# Side-chain substitutions in a minibinder for CheD

The target is the bacterial chemoreceptor glutamine deamidase CheD.

Target sequence: MEVSLKLLQTWVGKEKIKIEKVATGMAIIIWDPFARRCAATHFFSSDESRVEEKIRELLNALGVKDHDFEKLRVKLAGGADVAGLQIGKKFSAAVVNAIRKLKLPVGGYDIGGNVTRTVSFDPVTGRCVISYLIGGQREI

Starting binder sequence: MIAKVEGDYLFIYGESERKAFEIAVNYEDAEELRKQLKKNPGSKVIREILKAVEKFIEEERKK

The two are predicted to dock like this:
Amino acid sequence: MEVSLKLLQTWVGKEKIKIEKVATGMAIIIWDPFARRCAATHFFSSDESRVEEKIRELLNALGVKDHDFEKLRVKLAGGADVAGLQIGKKFSAAVVNAIRKLKLPVGGYDIGGNVTRTVSFDPVTGRCVISYLIGGQREI
Amino acid sequence: MIAKVEGDYLFIYGESERKAFEIAVNYEDAEELRKQLKKNPGSKVIREILKAVEKFIEEERKK
């Protein structure tokens, strides 16, 4: 049972998730290891305030209060400069800045480069696997 | 290449599996993307993306 996220879709649940064709955009996964749930999105914005608003939407969907943020783990992937496009750096910068401002713990990341990624995440185990279009994979 | 508008976003999809990518930009990011595309207008894919981005910006400015 695996859920594939569409562009700009927000998901919360206990199912394994897959985010395909992560190129310039950002895959953002917020994992609650105690509830064995995650909230996730594939998002596109260079505006830190809009990214923060989206991240707070994910946190609200998880039902997590600010004092519990330290228990969460964030997984980030994307922000690539593919097809001659360099807007990915702006997307990743906005996300990193919003995460830092919110003081959310980052449990893993795979950002930048000139690659297209598929992100797979299992909320039960916290296993996050990045697969590359050209082959190969790594766990974050 | 396929480009379509949904809500406040322009979605851009690669037509070839070798160049498979999905991009979404709102108006503000479309302006930035246009600037980047104009710096390197040489390939057919870049020109097609630029046309779609300029059309999107024009339509958004009418709102």

Nothing was measured: all structures and effects on binding are a model's predictions.

## 1. Tyr9His and Ala24Ile

Tyr9, on the binder's second strand, lay against target Leu8 and hydrogen-bonded to the backbone of target Phe44. Ala24, on the third strand, also touched Phe44. With both substituted, the model judged binding far less likely. It found no reliable docking arrangement, so contacts could not explain the loss.

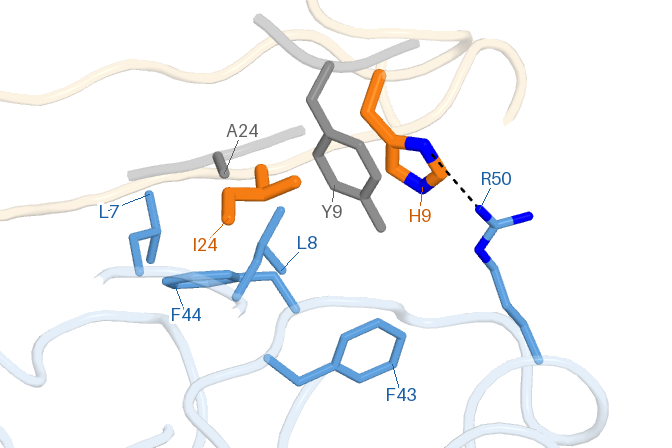
Tyr9His and Ala24Ile near target Leu8 and Phe44, with old side chains gray, new ones orange and target residues blue. Only one of the repeated predictions is pictured each time, with dashes for its possible hydrogen bonds; a bond that most other predictions lack is treated as absent in the text.

## 2. Tyr9Asn and Asn26Gln

Tyr9 was exchanged again, along with the binder's loop residue Asn26, which grazed target Arg50. This design was also far less likely to bind, by the model. Gln26 hydrogen-bonded to the target's Arg50 and Phe44 backbone, but Asn9 kept only a contact with Phe44, and binder Glu22 lost its salt bridge to target Lys21. The new polar bonds may have been poor compensation for an aromatic ring against Leu8.

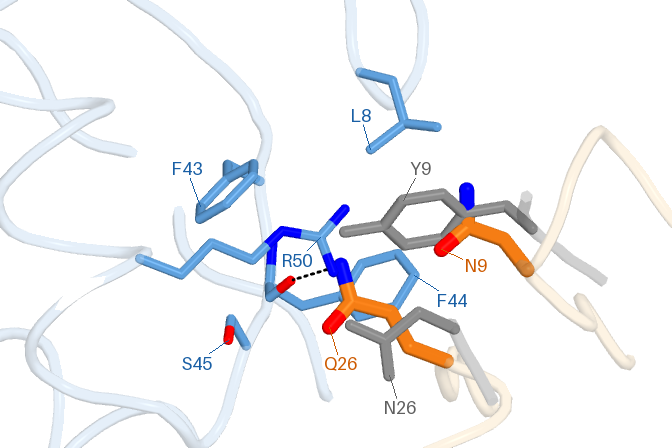
Tyr9Asn and Asn26Gln with target Leu8, Phe44 and Arg50.

## 3. Ile23Gln and Ala24Leu

On the binder's third strand, Ile23 brushed target Leu7, Thr24, Phe44 and Leu85, while Ala24 met Phe44. Predicted binding became far less likely, and the binder could not be placed with confidence. Either a polar group in greasy surroundings or extra bulk beside Phe44 could have been responsible.

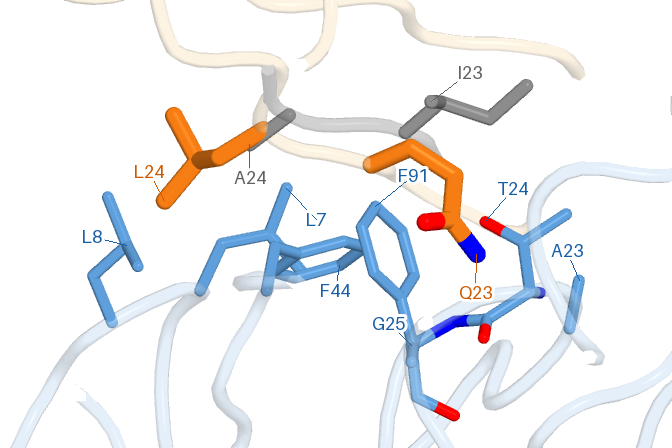
Ile23Gln and Ala24Leu laid onto the earlier design's pose, with target Leu7, Thr24 and Phe44.

## 4. Glu32Arg and Leu33Trp

In the binder's first helix, Glu32 rested against target Lys90 and Leu33 against target Leu85. The model rated the substituted design far less likely to bind and gave no dependable complex. Arginine may have been repelled by Lys90, or tryptophan may have been too large.

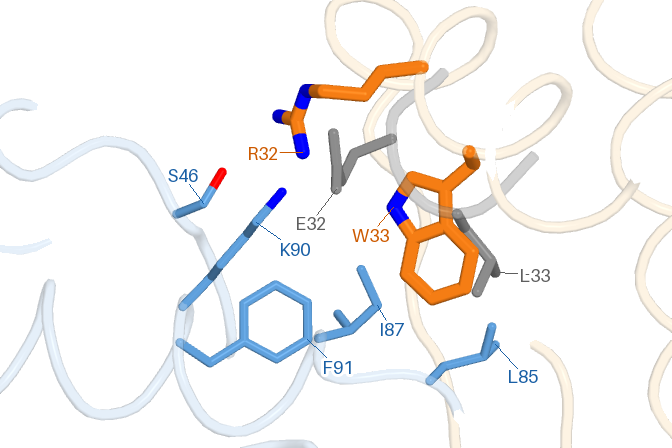
Glu32Arg and Leu33Trp with target Leu85, Ile87 and Lys90.

## 5. Phe21Leu and Ala24Tyr

Binder Phe21, on the third strand, only skimmed target Ala23; binder Ala24 sat against target Phe44. Again the predicted chance of binding fell steeply, leaving no trustworthy pose. Every enlargement of position 24 had now fared badly, suggesting a tight space, although each came with another substitution.

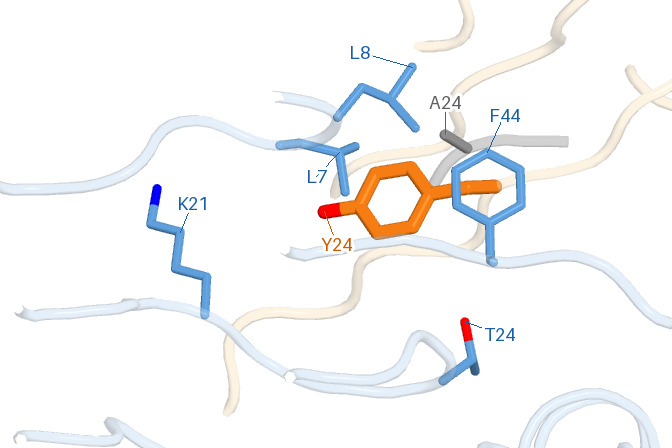
Ala24Tyr with target Leu7, Leu8 and Phe44.

## 6. Gln36Lys and Ile46Leu

Gln36, in the binder's first helix, lay against target Gln86 and Ile87 and hydrogen-bonded to their backbones. Ile46, in the second helix, lightly touched target Ala83. By the model, the pair made binding far less likely.

Lys36 bonded instead to the backbones of target Leu85 and Gln86, and came close to target Lys90. Repulsion between the lysines may have outweighed Leu46's new contact with Leu85 and a salt bridge from binder Glu32 to Lys90.

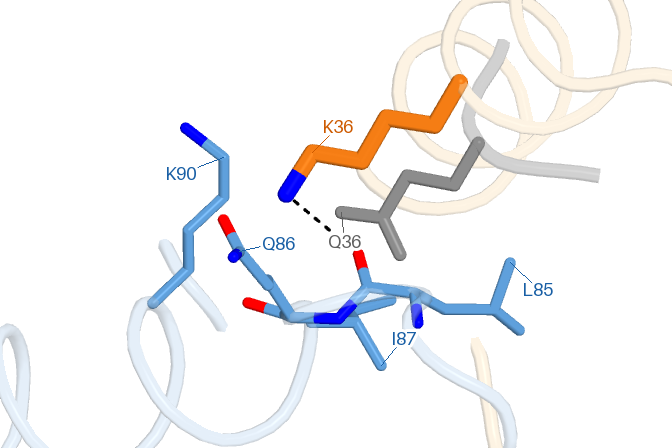
Gln36Lys with target Leu85, Gln86, Ile87 and Lys90.

## 7. Ser16Tyr and Leu37Ala

Ser16, on the binder's second strand, had no lasting target contact, while Leu37, in the first helix, leaned on target Leu85. The result was far more likely to bind, by the model, and became the best design so far, with both substitutions carried forward.

Tyr16 reached target Ala83, and Ala37 scarcely met Leu85. The binder's third strand gained contacts with target Leu8, Lys21 and Thr24, though binder Tyr9 lost its hydrogen bond. The added ring, the trimmed helix or both may have let the binder settle more closely.

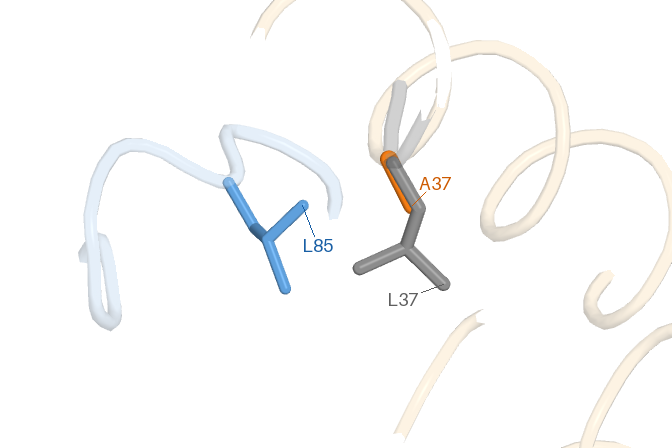
Leu37Ala beside target Leu85.

## 8. Lys19Glu and Glu22Leu

On the binder's third strand, Lys19 hydrogen-bonded to the backbone of target Asn114. Glu22 touched target Leu7 and formed a salt bridge with target Lys21. The model found the new design more likely to bind, and both substitutions were kept.

Glu19 lay against target Val115, Thr116 and Leu133 and bonded to the Thr116 backbone. Leu22 still touched Leu7 and Lys21, and its backbone bonded to target Thr24. Binder Tyr9 regained its hydrogen bond, and binder Ile23 moved from Thr24 to target Val82. The salt bridge was apparently dispensable alongside these nonpolar contacts and backbone bonds.

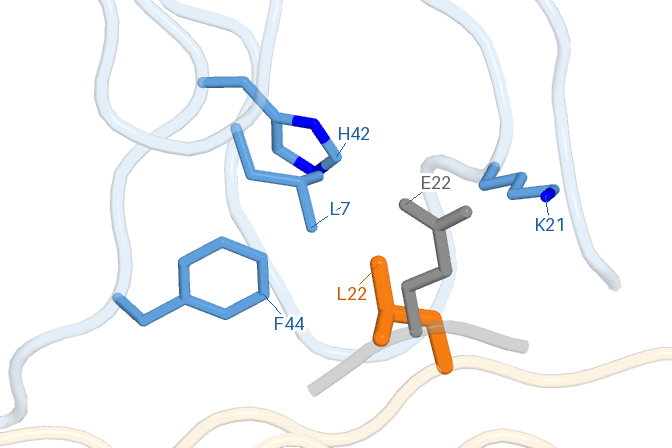
Glu22Leu with target Leu7, Lys21 and Phe44.

## 9. Phe21Tyr and Lys35Arg

Binder Phe21 now rested on target Val82, while Lys35, in the first helix, had no steady partner. The predicted likelihood of binding was about the same, and neither substitution was adopted. Tyr21 preserved the Val82 contact and Arg35 stayed unengaged, as might be expected of conservative exchanges, though a few contacts elsewhere lapsed.

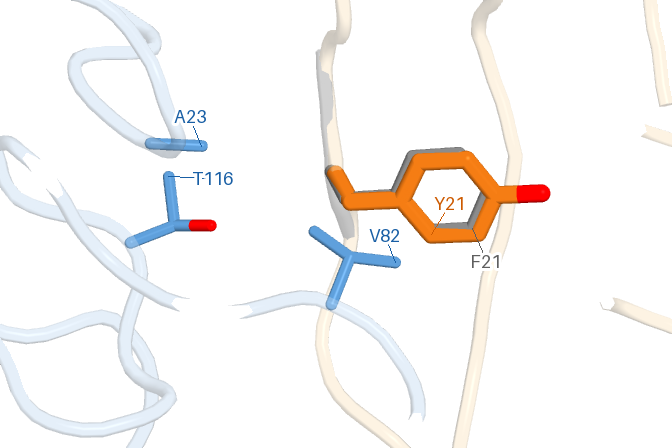
Phe21Tyr with target Ala23, Val82 and Thr116.

## 10. Ala24Gly and Asn40Arg

Binder Ala24 touched target Phe44, and Asn40, in the loop after the first helix, made no consistent contact. Binding became more likely in the model, making this the best design so far.

Gly24 only grazed the target, while binder Phe11 gained contact with Phe44 and binder Tyr13 with target Lys21. Arg40 reached target Gly84, and binder Glu28 was no longer near the like-charged target Asp47. Glycine may have made room around Phe44, consistent with the poor showing of larger residues, but Arg40 could also have contributed.

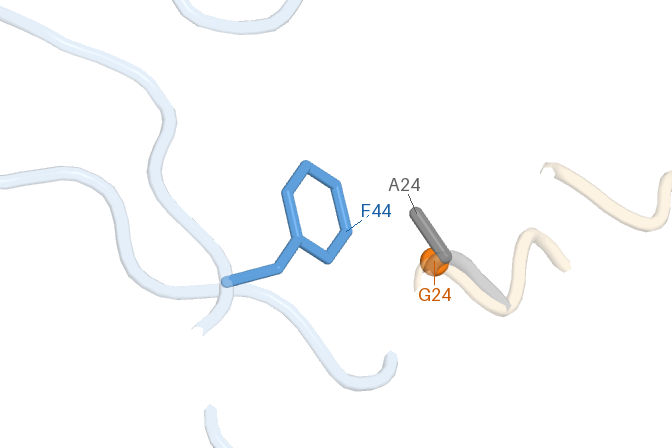
Ala24Gly beside target Phe44.

## 11. Tyr9Asp and Phe21Leu

Binder Tyr9 spanned target Leu8 and Phe44, and binder Phe21 covered target Val82. Substituting both left a design far less likely to bind, according to the model. Leu21 kept its contact, but Asp9 gave up Phe44 and hardly reached Leu8, and binder Glu28 lost its salt bridge to target Arg50. As with histidine and asparagine, a smaller polar residue at position 9 probably suited this nonpolar patch poorly.

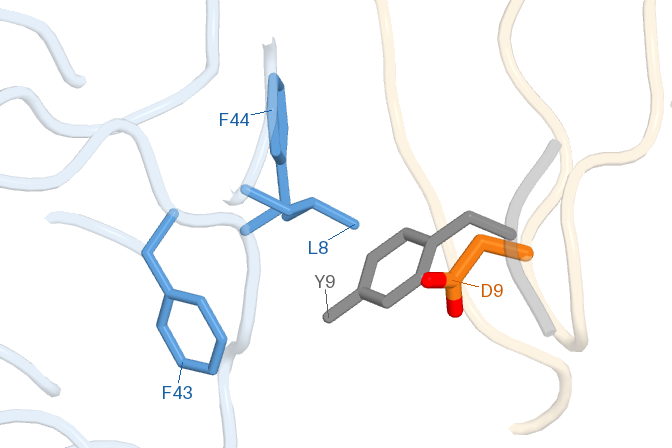
Tyr9Asp with target Leu8, Phe43 and Phe44.

## 12. Asp29Ala and Ala37Ile

In the binder's first helix, Asp29 hydrogen-bonded to the side chain and backbone of target Ser46 and touched target Phe91. Ala37 sat just within reach of target Leu85. The modelled chance of binding dropped sharply.

Ala29 touched target Ile87 and Phe91 but could not form the Ser46 bonds, and the salt bridge to target Arg50 disappeared. Ile37 restored contact with Leu85. Lost polar anchoring, renewed bulk at position 37 or both may explain the decline.

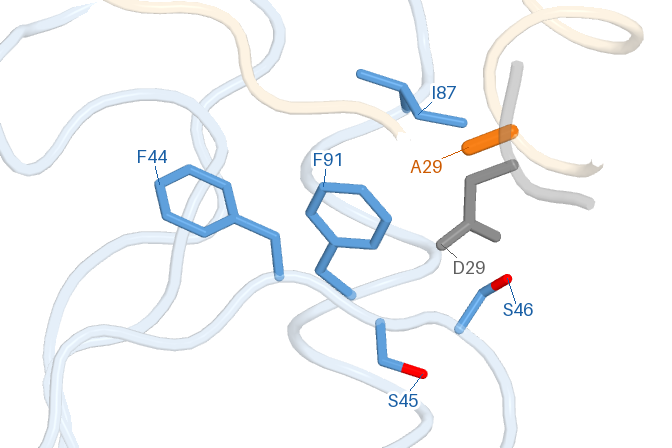
Asp29Ala with target Ser46, Ile87 and Phe91.

## 13. Ile23Lys and Glu32Asp

Binder Ile23 contacted target Val82, and binder Glu32 lay along target Ile87 and Lys90. This design was predicted to be far less likely to bind, with no credible docking. Lysine, like glutamine earlier, may have been too polar for position 23, while aspartate kept the charge at position 32 but shortened its reach.

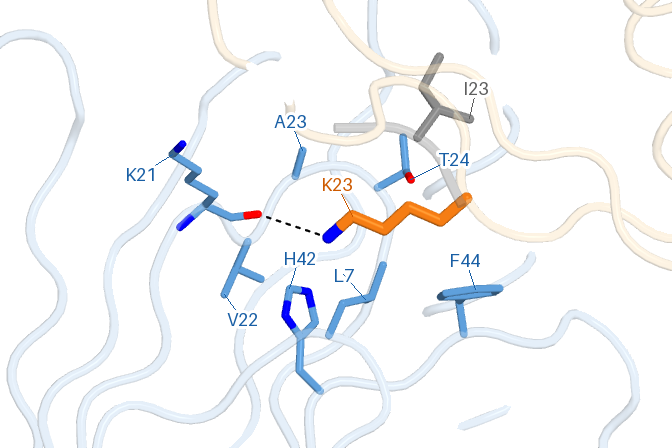
Ile23Lys with target Leu7, Thr24 and Phe44.

## 14. Phe21Tyr and Glu31Leu

Binder Phe21, against target Val82, was substituted together with Glu31, a first-helix residue without a stable target contact. The model saw essentially no change in the likelihood of binding, so the best design so far stood. Tyr21 again met Val82 and Leu31 found no partner. Binder Glu19 lost contact with target Val115 and Leu133, apparently at little cost.

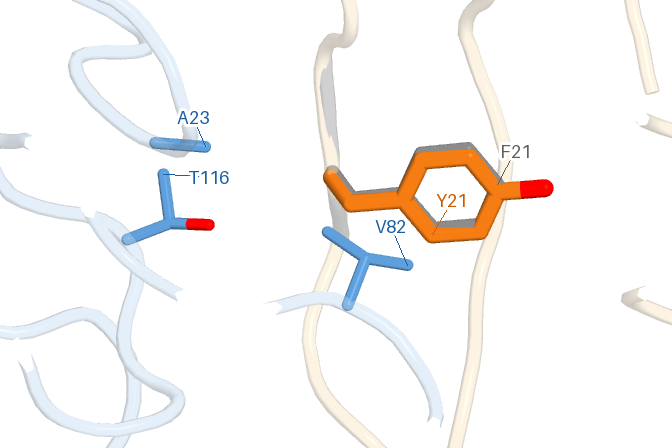
Phe21Tyr with target Ala23, Val82 and Thr116.

## 15. Phe11Ile and Val25Phe

Phe11, on the binder's second strand, covered target Leu7, Leu8 and Phe44. Val25, on the third, brushed target Ile87 and Phe91. Together the substitutions made predicted binding far less likely. Ile11 reached only Leu7, Phe25 made no steady contact, and binder Gln36 lost its bond to Ile87. Isoleucine probably could not cover the patch as a flat ring did, though Phe25 may also have disturbed the fit.

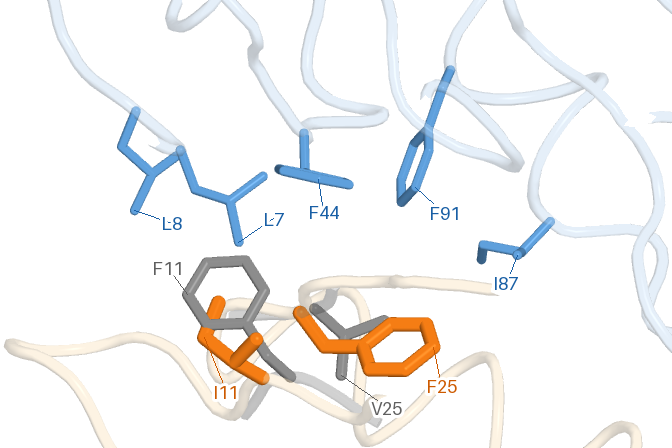
Phe11Ile and Val25Phe with target Leu7, Leu8, Phe44, Ile87 and Phe91.

## 16. Asp29Glu and Arg40Pro

Binder Asp29 bonded to target Ser46, and binder Arg40 touched target Gly84. By the model, the design was less likely to bind and was set aside. Glu29 retained the Ser46 bonds, but Pro40 left Gly84, and the salt bridge to target Arg50 was lost. The longer acid may have shifted the helix, or proline may have constrained the loop.

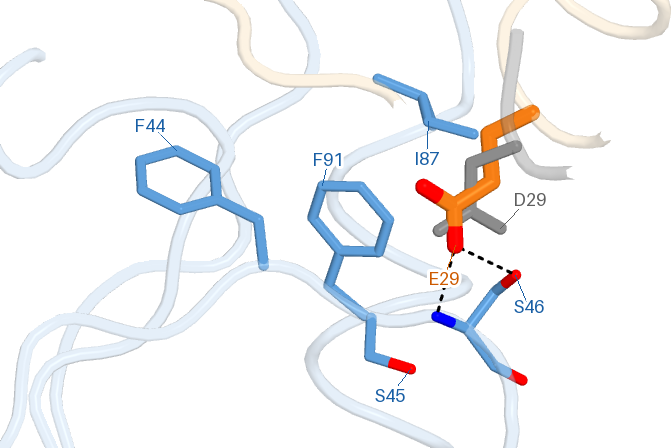
Asp29Glu with target Ser46, Ile87 and Phe91.

## What CheD wants from a binder

Design 10 was the best overall, carrying Ser16Tyr, Lys19Glu, Glu22Leu, Ala24Gly, Leu37Ala and Asn40Arg. It had a confidently modelled interface and was predicted to be far more likely to bind than the starting design.

Final binder sequence: MIAKVEGDYLFIYGEYEREAFLIGVNYEDAEELRKQAKKRPGSKVIREILKAVEKFIEEERKK

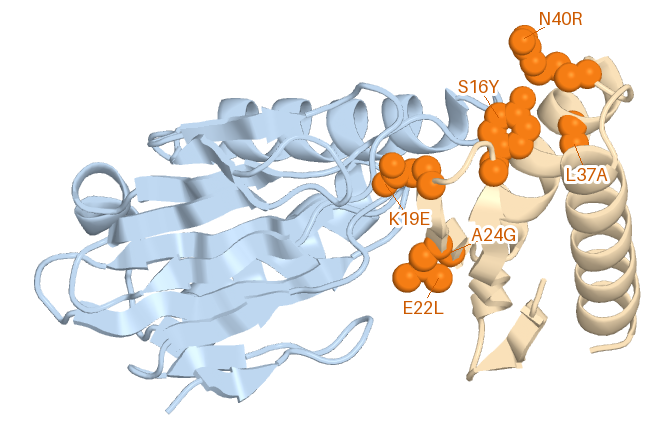
The final complex, with the target pale blue, the binder pale orange and side chains that differ from the start as orange spheres.

Because substitutions came in pairs, the preferences at single positions are inferences. On the binder's strands, the predictions favor aromatic rings at 9 and 11 over the target's Leu7, Leu8 and Phe44 patch, with glycine at 24 leaving room. They favor nonpolar Leu22 against target Leu7 and Ile23 against target Val82, phenylalanine or tyrosine at 21, Tyr16 against target Ala83, and Glu19 bonding to the target's Thr116 backbone.

Along the binder's first helix and following loop, they favor Glu28 paired with target Arg50, Asp29 bonded to target Ser46, Glu32 beside target Lys90, and Gln36 bonded to the backbone of target Gln86 and Ile87. Near target Gly84 and Leu85, the preferred binder residues were Leu33, a small Ala37 and a long Arg40.

The predictions disfavor bulk at binder positions 24 and 37, smaller polar residues at 9, polar residues at 23, loss of hydrogen bonding at 29, and positive charge at 32 or 36, close to the target's Lys90.